Nanobody designs against a Flavobacteriales PIN domain-containing protein

The target is a PIN domain-containing protein from a Flavobacteriales bacterium, possibly represented here by a single domain. The site is mostly helical and combines hydrophobic, polar and basic side chains.

Target sequence: MMRVLVDSDVVIAAMAGNEDQSASSTVVMNALSAGAFTGLTTPILLANIMYILGNKWRVSRKYQDRPRVARAMNSLLPMFTLLPVNMADFYASLASEFADLEDAVQHSAAVHAGNVDAILTCNVKDYRTASLP

Starting nanobody (VHH) sequence: EVQLVESGGGLVQPGGSLRLSCTASGMNFWFSIMGWYRQAPGNQRELAATINNAGRTDYADSVKGRFTISRDKNTVYLQMNSLKPEDTAVYYCHLENLLIGVEQDDYWGQGTQVTVSS

A model of the two together, with the target as the first chain:
């Protein structure tokens, strides 16, 4: 079964936001939910998703709607297998030619895992592996 | 327009069984929680069971072991076994849409009466 690292922007696009990108991202997320491929994520990508959801769902300017964020995360987490991110991935990111150092960390984690077939992202310019629009 | 259509309620003797169903229509619910709430006369509406798009379930203590929730895409089922008179209530289908950009994220059915009586 194909093993695919799904960038946080694909997840977020499918959940909301940009009408131009949300249809393609929704197709990816439906396929993932149906078990068409093995979805991979990292601790960094999950934290980014939580942060974005916490900013979108608030009970006040000061406080997140934490229960709603938790319900969404509990629905997302079972869809993924977690790839570890080590200090070596950060050093590799700093030595890389990637424009975005955070993306370089995810790429390093995928390479170091050794069994990642593709990386799906809305930002294809930053990756050398496979991507989707 | 989002609609939740319930069925399966009725009158049953104590110890009996009923199976409720609810189908959601009107949008893509790939990322959602569906469930059943119930309200007896004079009481607040309370959770009975939920199931998310990944199949994770949650049950009220009062129904755990007797009720089983299951889901097939946009249709949710509640198998109610070993029914007791205290299970008598109106059962409401509920959908929480976990998508970010929706105007309304919370939908309710019209309710179906379940009566457990001798």
């Amino acid at each position: 079964m194909m093993r695919v690292l799904v960038d946080s922007d694909v997840v977020i696009a499918a959940m909301a936001g940009n009408e131009d990108q949300s249809a393609s991202s929704t197709v990816v997320m439906n396929a993932l939910s149906a078990g068409a491929f093995t979805g991979l994520t990292t601790p960094i990508l999950l934290a980014n998703i939580m942060y974005i959801l916490g900013n979108k769902w608030r009970v006040s300017r000061k406080y997140q709607d934490r229960p709603r964020v938790a319900r969404a995360m509990n629905s997302l987490l079972p869809m993924f297998t977690l790839l570890p991110v080590n200090m070596a991935d950060f050093y590799a990111s700093l030595a890389s030619e990637f424009a975005d150092l955070e993306d370089a960390v995810q790429h390093s984690a995928a390479v170091h895992a050794g069994n990642v077939d593709a990386i799906l992202t809305c930002n294809v310019k930053d990756y050398r592996t496979a991507s989707l629009p | 327009e989002v609609q939740l259509v319930e069925s399966g309620g009725g009158l049953v003797q104590p110890g009996g069984s009923l199976r409720l169903s609810c189908t959601a229509s009107g949008m893509n619910f790939w990322f959602s929680i569906m469930g059943w709430y119930r309200q007896a006369p004079g009481n607040q509406r309370e959770l009975a069971a939920t199931i998310n798009n990944a199949g994770r379930t949650d049950y009220a203590d009062s129904v755990k072991g007797r009720f089983t929730i299951s889901r097939d895409k946009n249709t949710v089922y509640l198998q109610m076994n070993s029914l007791k008179p205290e299970d008598t209530a109106v059962y409401y289908c509920h959908l929480e849409n976990l998508l970010i950009g929706v105007e309304q994220d919370d939908y309710w059915g019209q309710g179906t009466q379940v009566t457990v009586s001798s």

Numbering is sequential along each chain rather than following an antibody scheme. All structures are computed, and the binding effects estimated from them have not been tested experimentally.

In the starting design, the first running best, CDR1 residues W30 and F31 cover a patch that includes target M15, M29, L76 and M79. CDR2 lies against target S75 and P78. In CDR3, E96 and D105 form salt bridges with target R71 and R68, respectively, while L98, L99 and I100 supply hydrophobic contacts.

Design 1. With N52->S and R56->N in CDR2, predicted binding is about the same, and the edits are not kept. Binder S52 still touches target S75 but lacks the asparagine's hydrogen bond. Binder N56 trades packing against target P78 for a hydrogen bond to the target N74 backbone, so gains and losses may cancel.

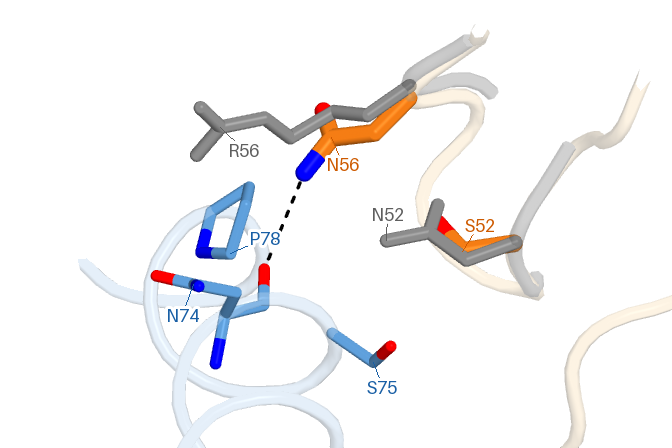
Edits R56->N and N52->S near target N74, S75 and P78, with old side chains gray, new ones orange and target residues blue. Throughout, dashed lines are the polar contacts of just the one model drawn; the text goes by what most predictions agree on, which may be fewer bonds.

Design 2. The CDR3 edits I100->Y and G101->P give a nanobody predicted to bind more weakly, and are discarded. In the running best, I100 makes a backbone hydrogen bond with target M15 and nestles among target A16, L53, K56 and W57. The edited complex cannot be modeled reliably, but tyrosine may crowd this spot, or proline may restrict a loop that glycine leaves flexible.

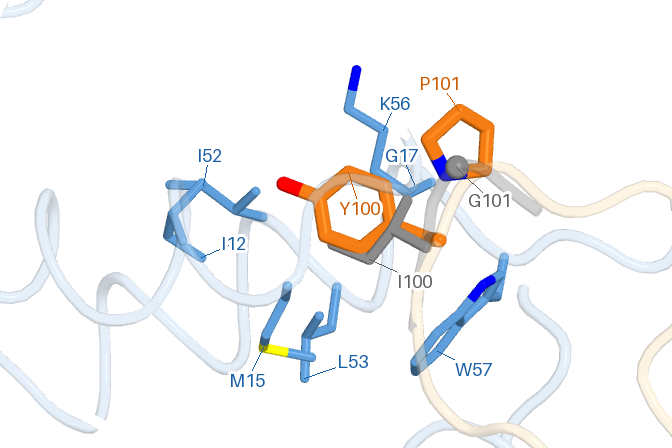
Edits I100->Y and G101->P near target M15, L53, K56 and W57.

Design 3. Combining F31->L, N52->T, E96->W and L98->Y across the three CDRs leaves predicted binding essentially level, so the running best stands. Binder Y98 reaches target W57, and binder W30 gains a hydrogen bond to the target A14 backbone. Possibly offsetting this, tryptophan cannot keep the salt bridge to target R71, threonine loses the hydrogen bond to target S75, and leucine misses target A72.

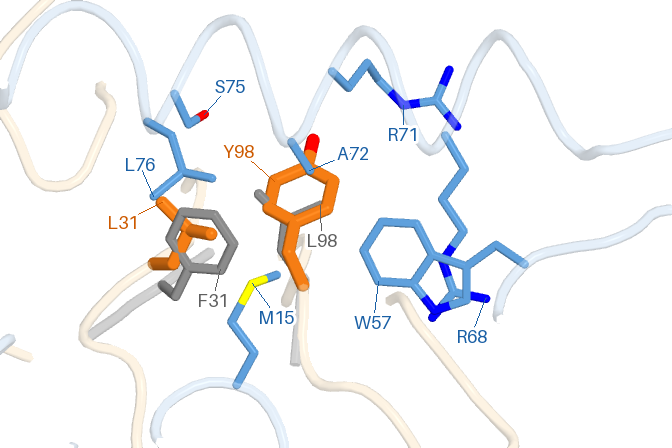
Edits L98->Y and F31->L near target M15, W57, R71 and A72.

Design 4. R56->S in CDR2 and D105->G in CDR3 make little difference to predicted binding and are not retained. Serine only grazes target P78, and glycine removes the salt bridge to target R68. Neither original contact appears essential.

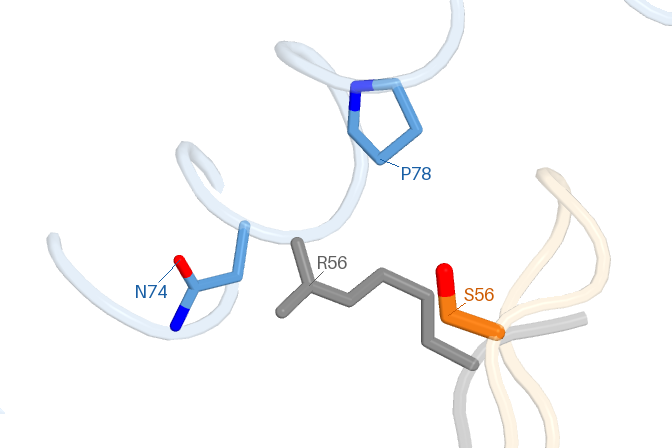
Edit R56->S near target N74 and P78.

Design 5. A nanobody carrying R56->T in CDR2 and L98->A in CDR3 is predicted to bind more weakly and is set aside. Its placement on the target is uncertain. Because binder position 56 tolerates other small polar residues, the likelier cause is that alanine is too short to replace leucine against target R71 and A72.

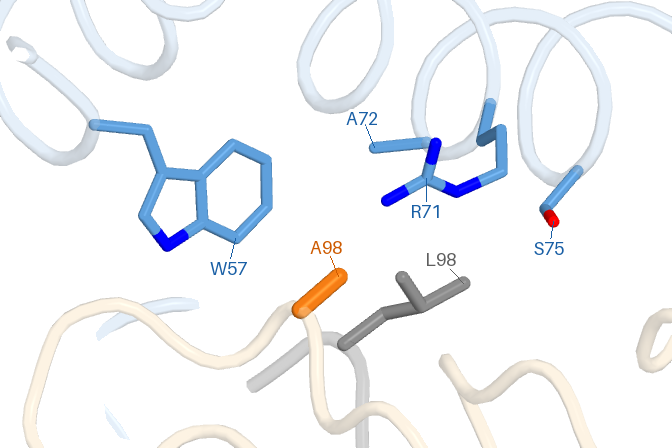
Edit L98->A near target W57, R71, A72 and S75.

Design 6. After R56->N in CDR2 and G101->S in CDR3, the nanobody is predicted to bind about as tightly as the running best, which stays. Unlike glycine, binder S101 touches target A16 and hydrogen-bonds to its backbone, while binder N56 keeps only faint contact with target P78. The new bond brings no evident net gain.

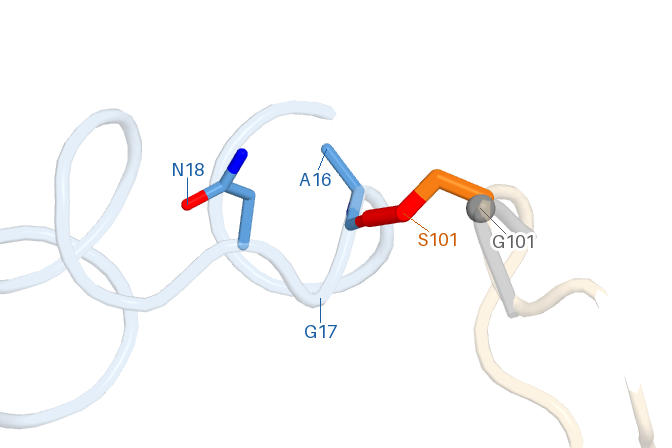
Edit G101->S near target A16, G17 and N18.

Design 7. With W30->M in CDR1 and L98->F in CDR3, the nanobody is predicted to bind more tightly and becomes the running best. Where leucine meets only target R71 and A72, the broader phenyl ring also reaches target W57, R68 and S75, plausibly suiting the indole and the long arginine side chains. Binder M30 keeps target M29, N30 and M79 but leaves target A14 and M15, while binder F31 picks up target A14 and M29. Either edit or both may be responsible.

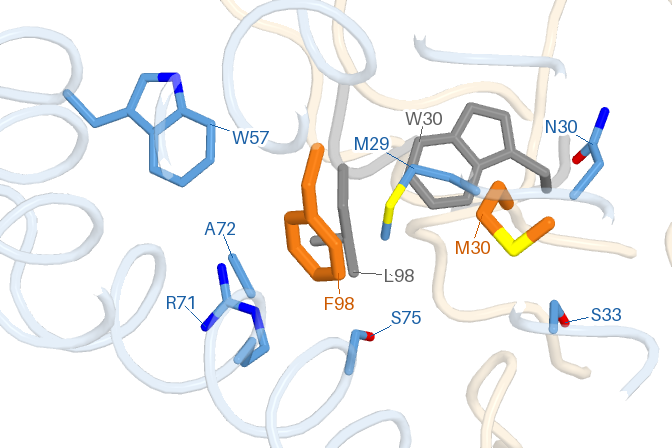
Edits W30->M and L98->F near target M29, N30, W57 and R71.

Design 8. S32->N in CDR1 with the CDR3 reversion F98->L leaves predicted binding about unchanged, and neither is kept. Binder L98 contacts only target R71, and binder N32 loses a marginal contact with target S75. New contacts from binder N28 and F29 may compensate, but the result cautions against crediting design 7 to phenylalanine alone.

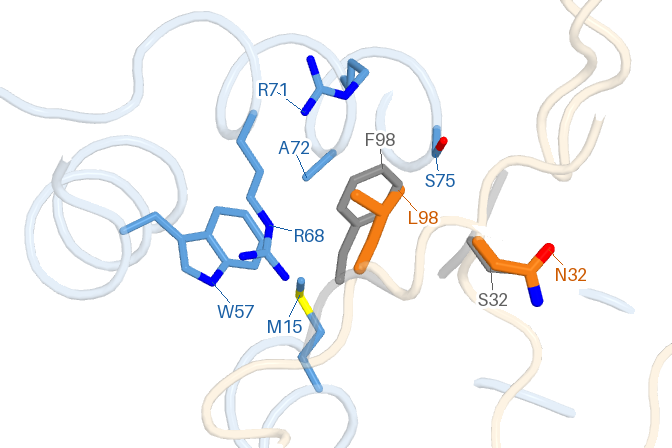
Edits F98->L and S32->N near target W57, R71 and S75.

Design 9. The CDR1 edits M30->I, F31->I and S32->F, together with F98->W in CDR3, yield a design predicted to bind far more weakly, which is dropped. No dependable structure emerges. Branched isoleucines may fit poorly around target M15, M29 and M79, and the larger rings may crowd target S75, but these effects cannot be separated.

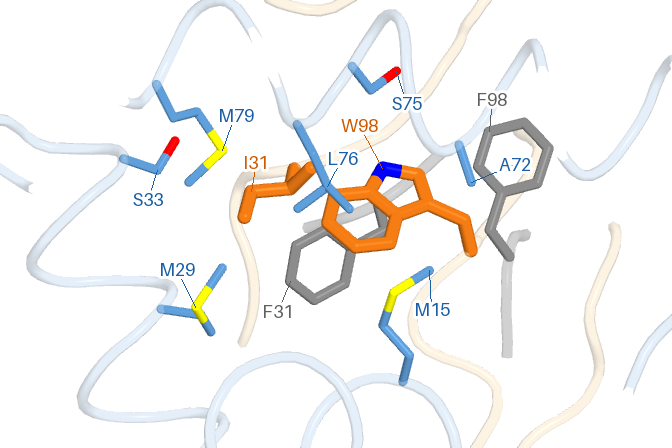
Edits F98->W and F31->I near target M15, M29, S75 and L76.

Design 10. F98->E and D105->Q in CDR3 are predicted to make the nanobody bind much more weakly, and are rejected. The new contacts cannot be assigned. Since design 4 tolerates losing binder D105, suspicion falls on glutamate, which probably cannot replace the ring's nonpolar surface even with target R68 and R71 nearby.

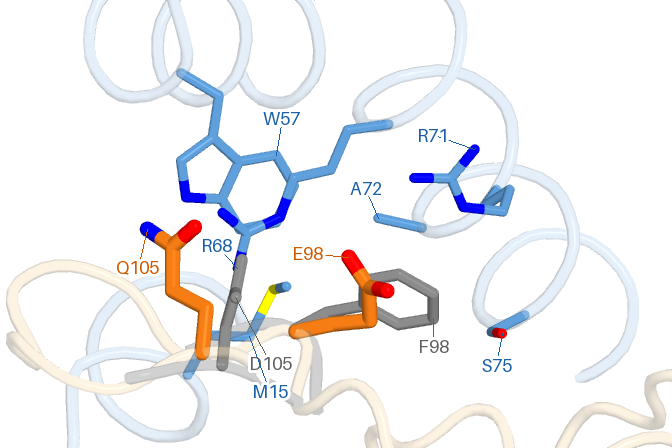
Edits F98->E and D105->Q near target W57, R68 and R71.

Design 11. With M30->A in CDR1 and N52->A in CDR2, the nanobody is predicted to bind far more weakly, leaving the running best in place. Although the complex is too uncertain to interpret, alanine would shorten the side chain covering target M29 and M79 and remove the amide that bonds to the target N74 backbone. Earlier tolerance at binder position 52 points tentatively to the methionine.

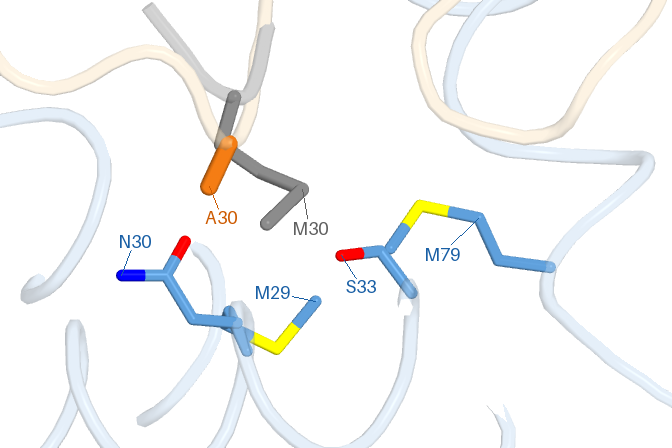
Edit M30->A near target M29, N30, S33 and M79.

Design 12. R56->K in CDR2 and G101->Y in CDR3 produce a new running best, predicted to bind more tightly. Where glycine has no stable contact, binder Y101 rests on target A16, pairs with its backbone and hydrogen-bonds to target K56. The new lysine loses the arginine's hydrogen bond to target N74, making tyrosine the more plausible contributor.

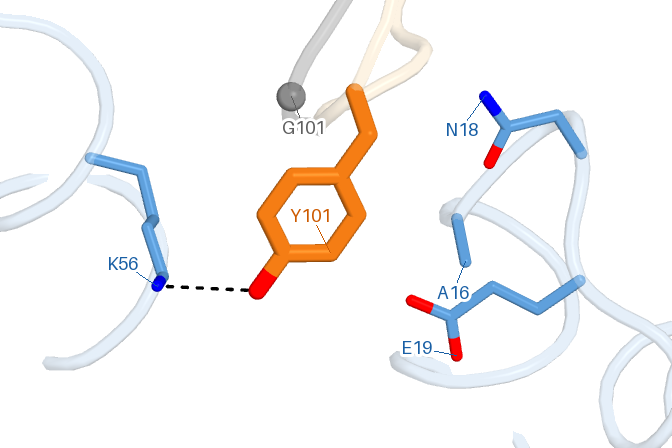
Edit G101->Y near target A16, N18, E19 and K56.

Design 13. Pairing N53->Y in CDR2 with F98->L in CDR3 gives a design predicted to bind more weakly, and it is not kept. Binder N53 hydrogen-bonds to both the side chain and backbone of target S75, whereas tyrosine merely brushes target S33. Leucine gives up target W57, R68 and S75. As design 8 tolerates that reversion, the lost hydrogen bonds may matter more.

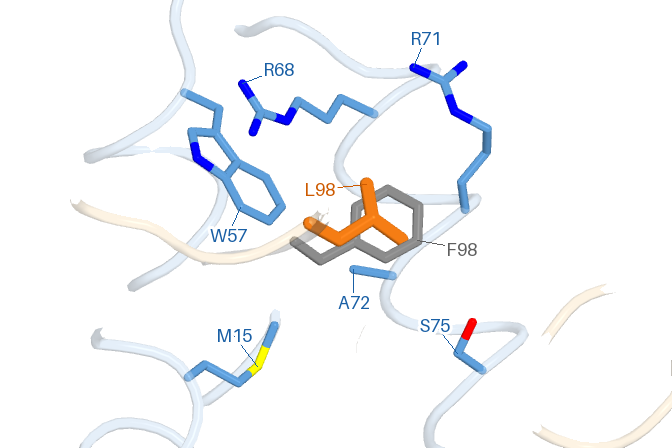
Edit F98->L near target W57, R68, R71 and A72.

Design 14. For K56->S in CDR2 and Y101->D in CDR3, predicted binding is comparable, and the running best is unchanged. Serine loses only a slight contact with target N74. Aspartate forfeits the interactions with target A16 but forms a salt bridge with target K56, apparently an even exchange.

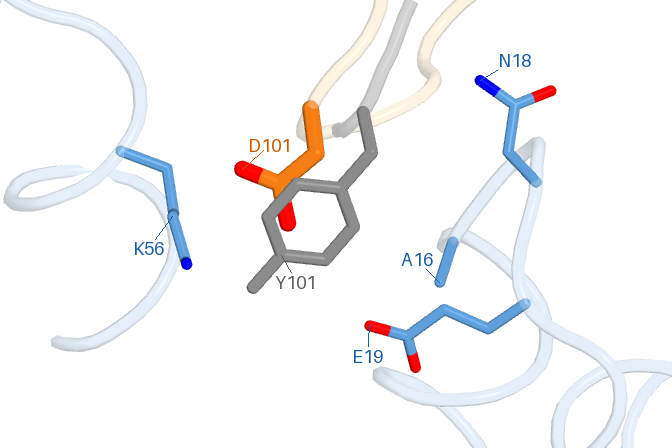
Edit Y101->D near target A16 and K56.

Design 15. Carrying F98->L and I100->P in CDR3, the nanobody is predicted to bind far more weakly and is discarded. Its bound arrangement is unresolved. Proline lacks an amide hydrogen and constrains the chain, so it may disrupt the backbone pairing with target M15 and the packing against target I12 and L53, compounding any cost of losing the ring.

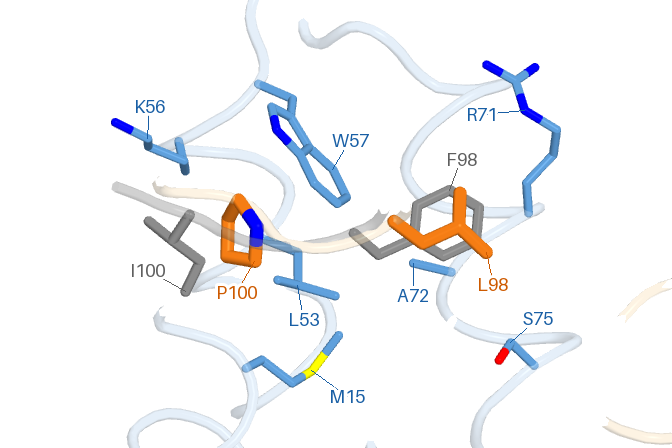
Edits I100->P and F98->L near target M15, L53, W57 and R71.

Design 16. With I33->V in CDR1, A54->V and K56->G in CDR2, and D105->Q in CDR3, the design is predicted to bind more tightly, and all four edits carry forward. Binder V54 adds target S75 to alanine's contact with target P78, perhaps filling the space better. Binder V33 leaves target R71, and binder G56 has no lasting contact. Glutamine still touches target R68, whose salt bridge passes to binder E96. No edit is isolated as the cause.

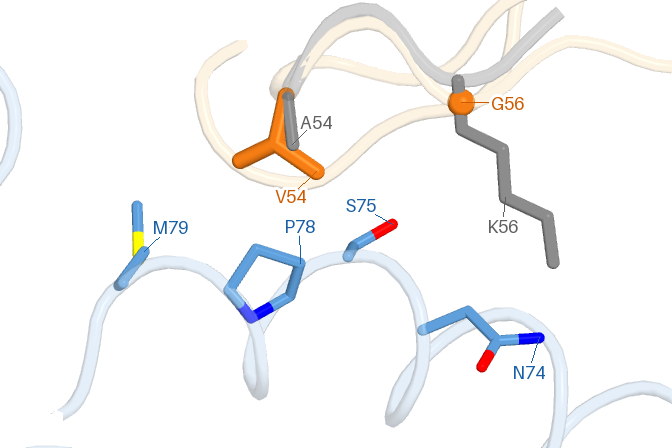
Edits A54->V and K56->G near target N74, S75 and P78.

Design 17. N97->T and Y101->N in CDR3 give a nanobody predicted to bind more tightly, which becomes the running best. Neither residue at binder position 97 engages the target steadily. Binder N101 hydrogen-bonds to the target A16 backbone but loses target K56. Binder I100 shifts from target I12 and L53 to target A16 and W57, and binder Q105 also reaches that tryptophan. These exchanges do not clearly explain the gain.

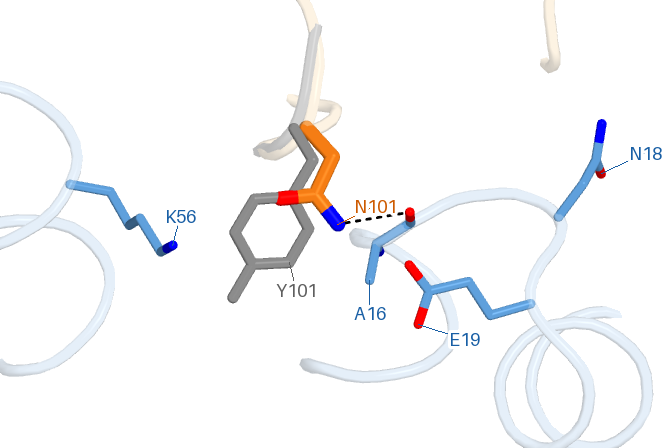
Edit Y101->N near target A16, N18, E19 and K56.

Design 17 is the overall best and is predicted to bind far more tightly than the start, with a confidently modeled interface. It carries W30->M, I33->V, A54->V, R56->G, N97->T, L98->F, G101->N and D105->Q.

Final sequence: EVQLVESGGGLVQPGGSLRLSCTASGMNFMFSVMGWYRQAPGNQRELAATINNVGGTDYADSVKGRFTISRDKNTVYLQMNSLKPEDTAVYYCHLETFLINVEQQDYWGQGTQVTVSS

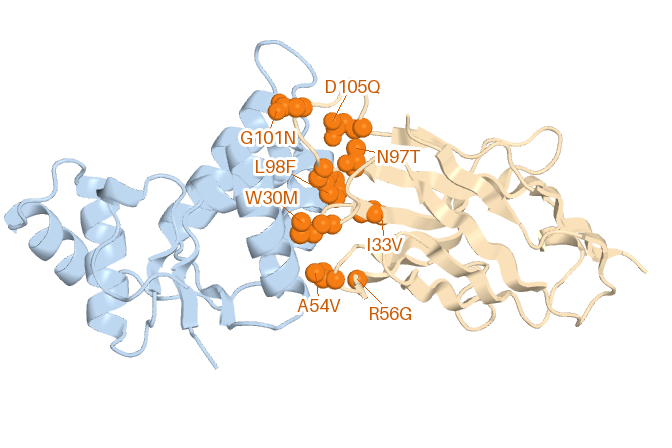
The final complex, with the target pale blue, the binder pale orange and side chains that differ from the start as orange spheres.

Against this target, the predictions favor a hydrophobic core at binder positions 30, 31, 98 and 100. Binder M30 and F31 cover the patch around target M15, M29 and L76. Binder F98 lies among target W57, R68, R71 and A72, where leucine sometimes suffices, and binder I100 combines nonpolar packing with a backbone bond to target M15.

Around that core, the predictions favor binder N53 hydrogen-bonding to target S75, a small hydrophobe at binder position 54 against target P78, and a hydrogen-bonding residue at binder position 101 beside target A16. Acidic binder residues E96 and D106 complement the target arginines, although individual salt bridges appear replaceable, and binder position 56 is permissive. Because edits come in groups, the cautions are inferences: avoid alanine at binder position 30 or 98, negative charge at 98, tyrosine at 53 or 100, proline at 100 or 101, and several branched or bulky replacements in the core at once.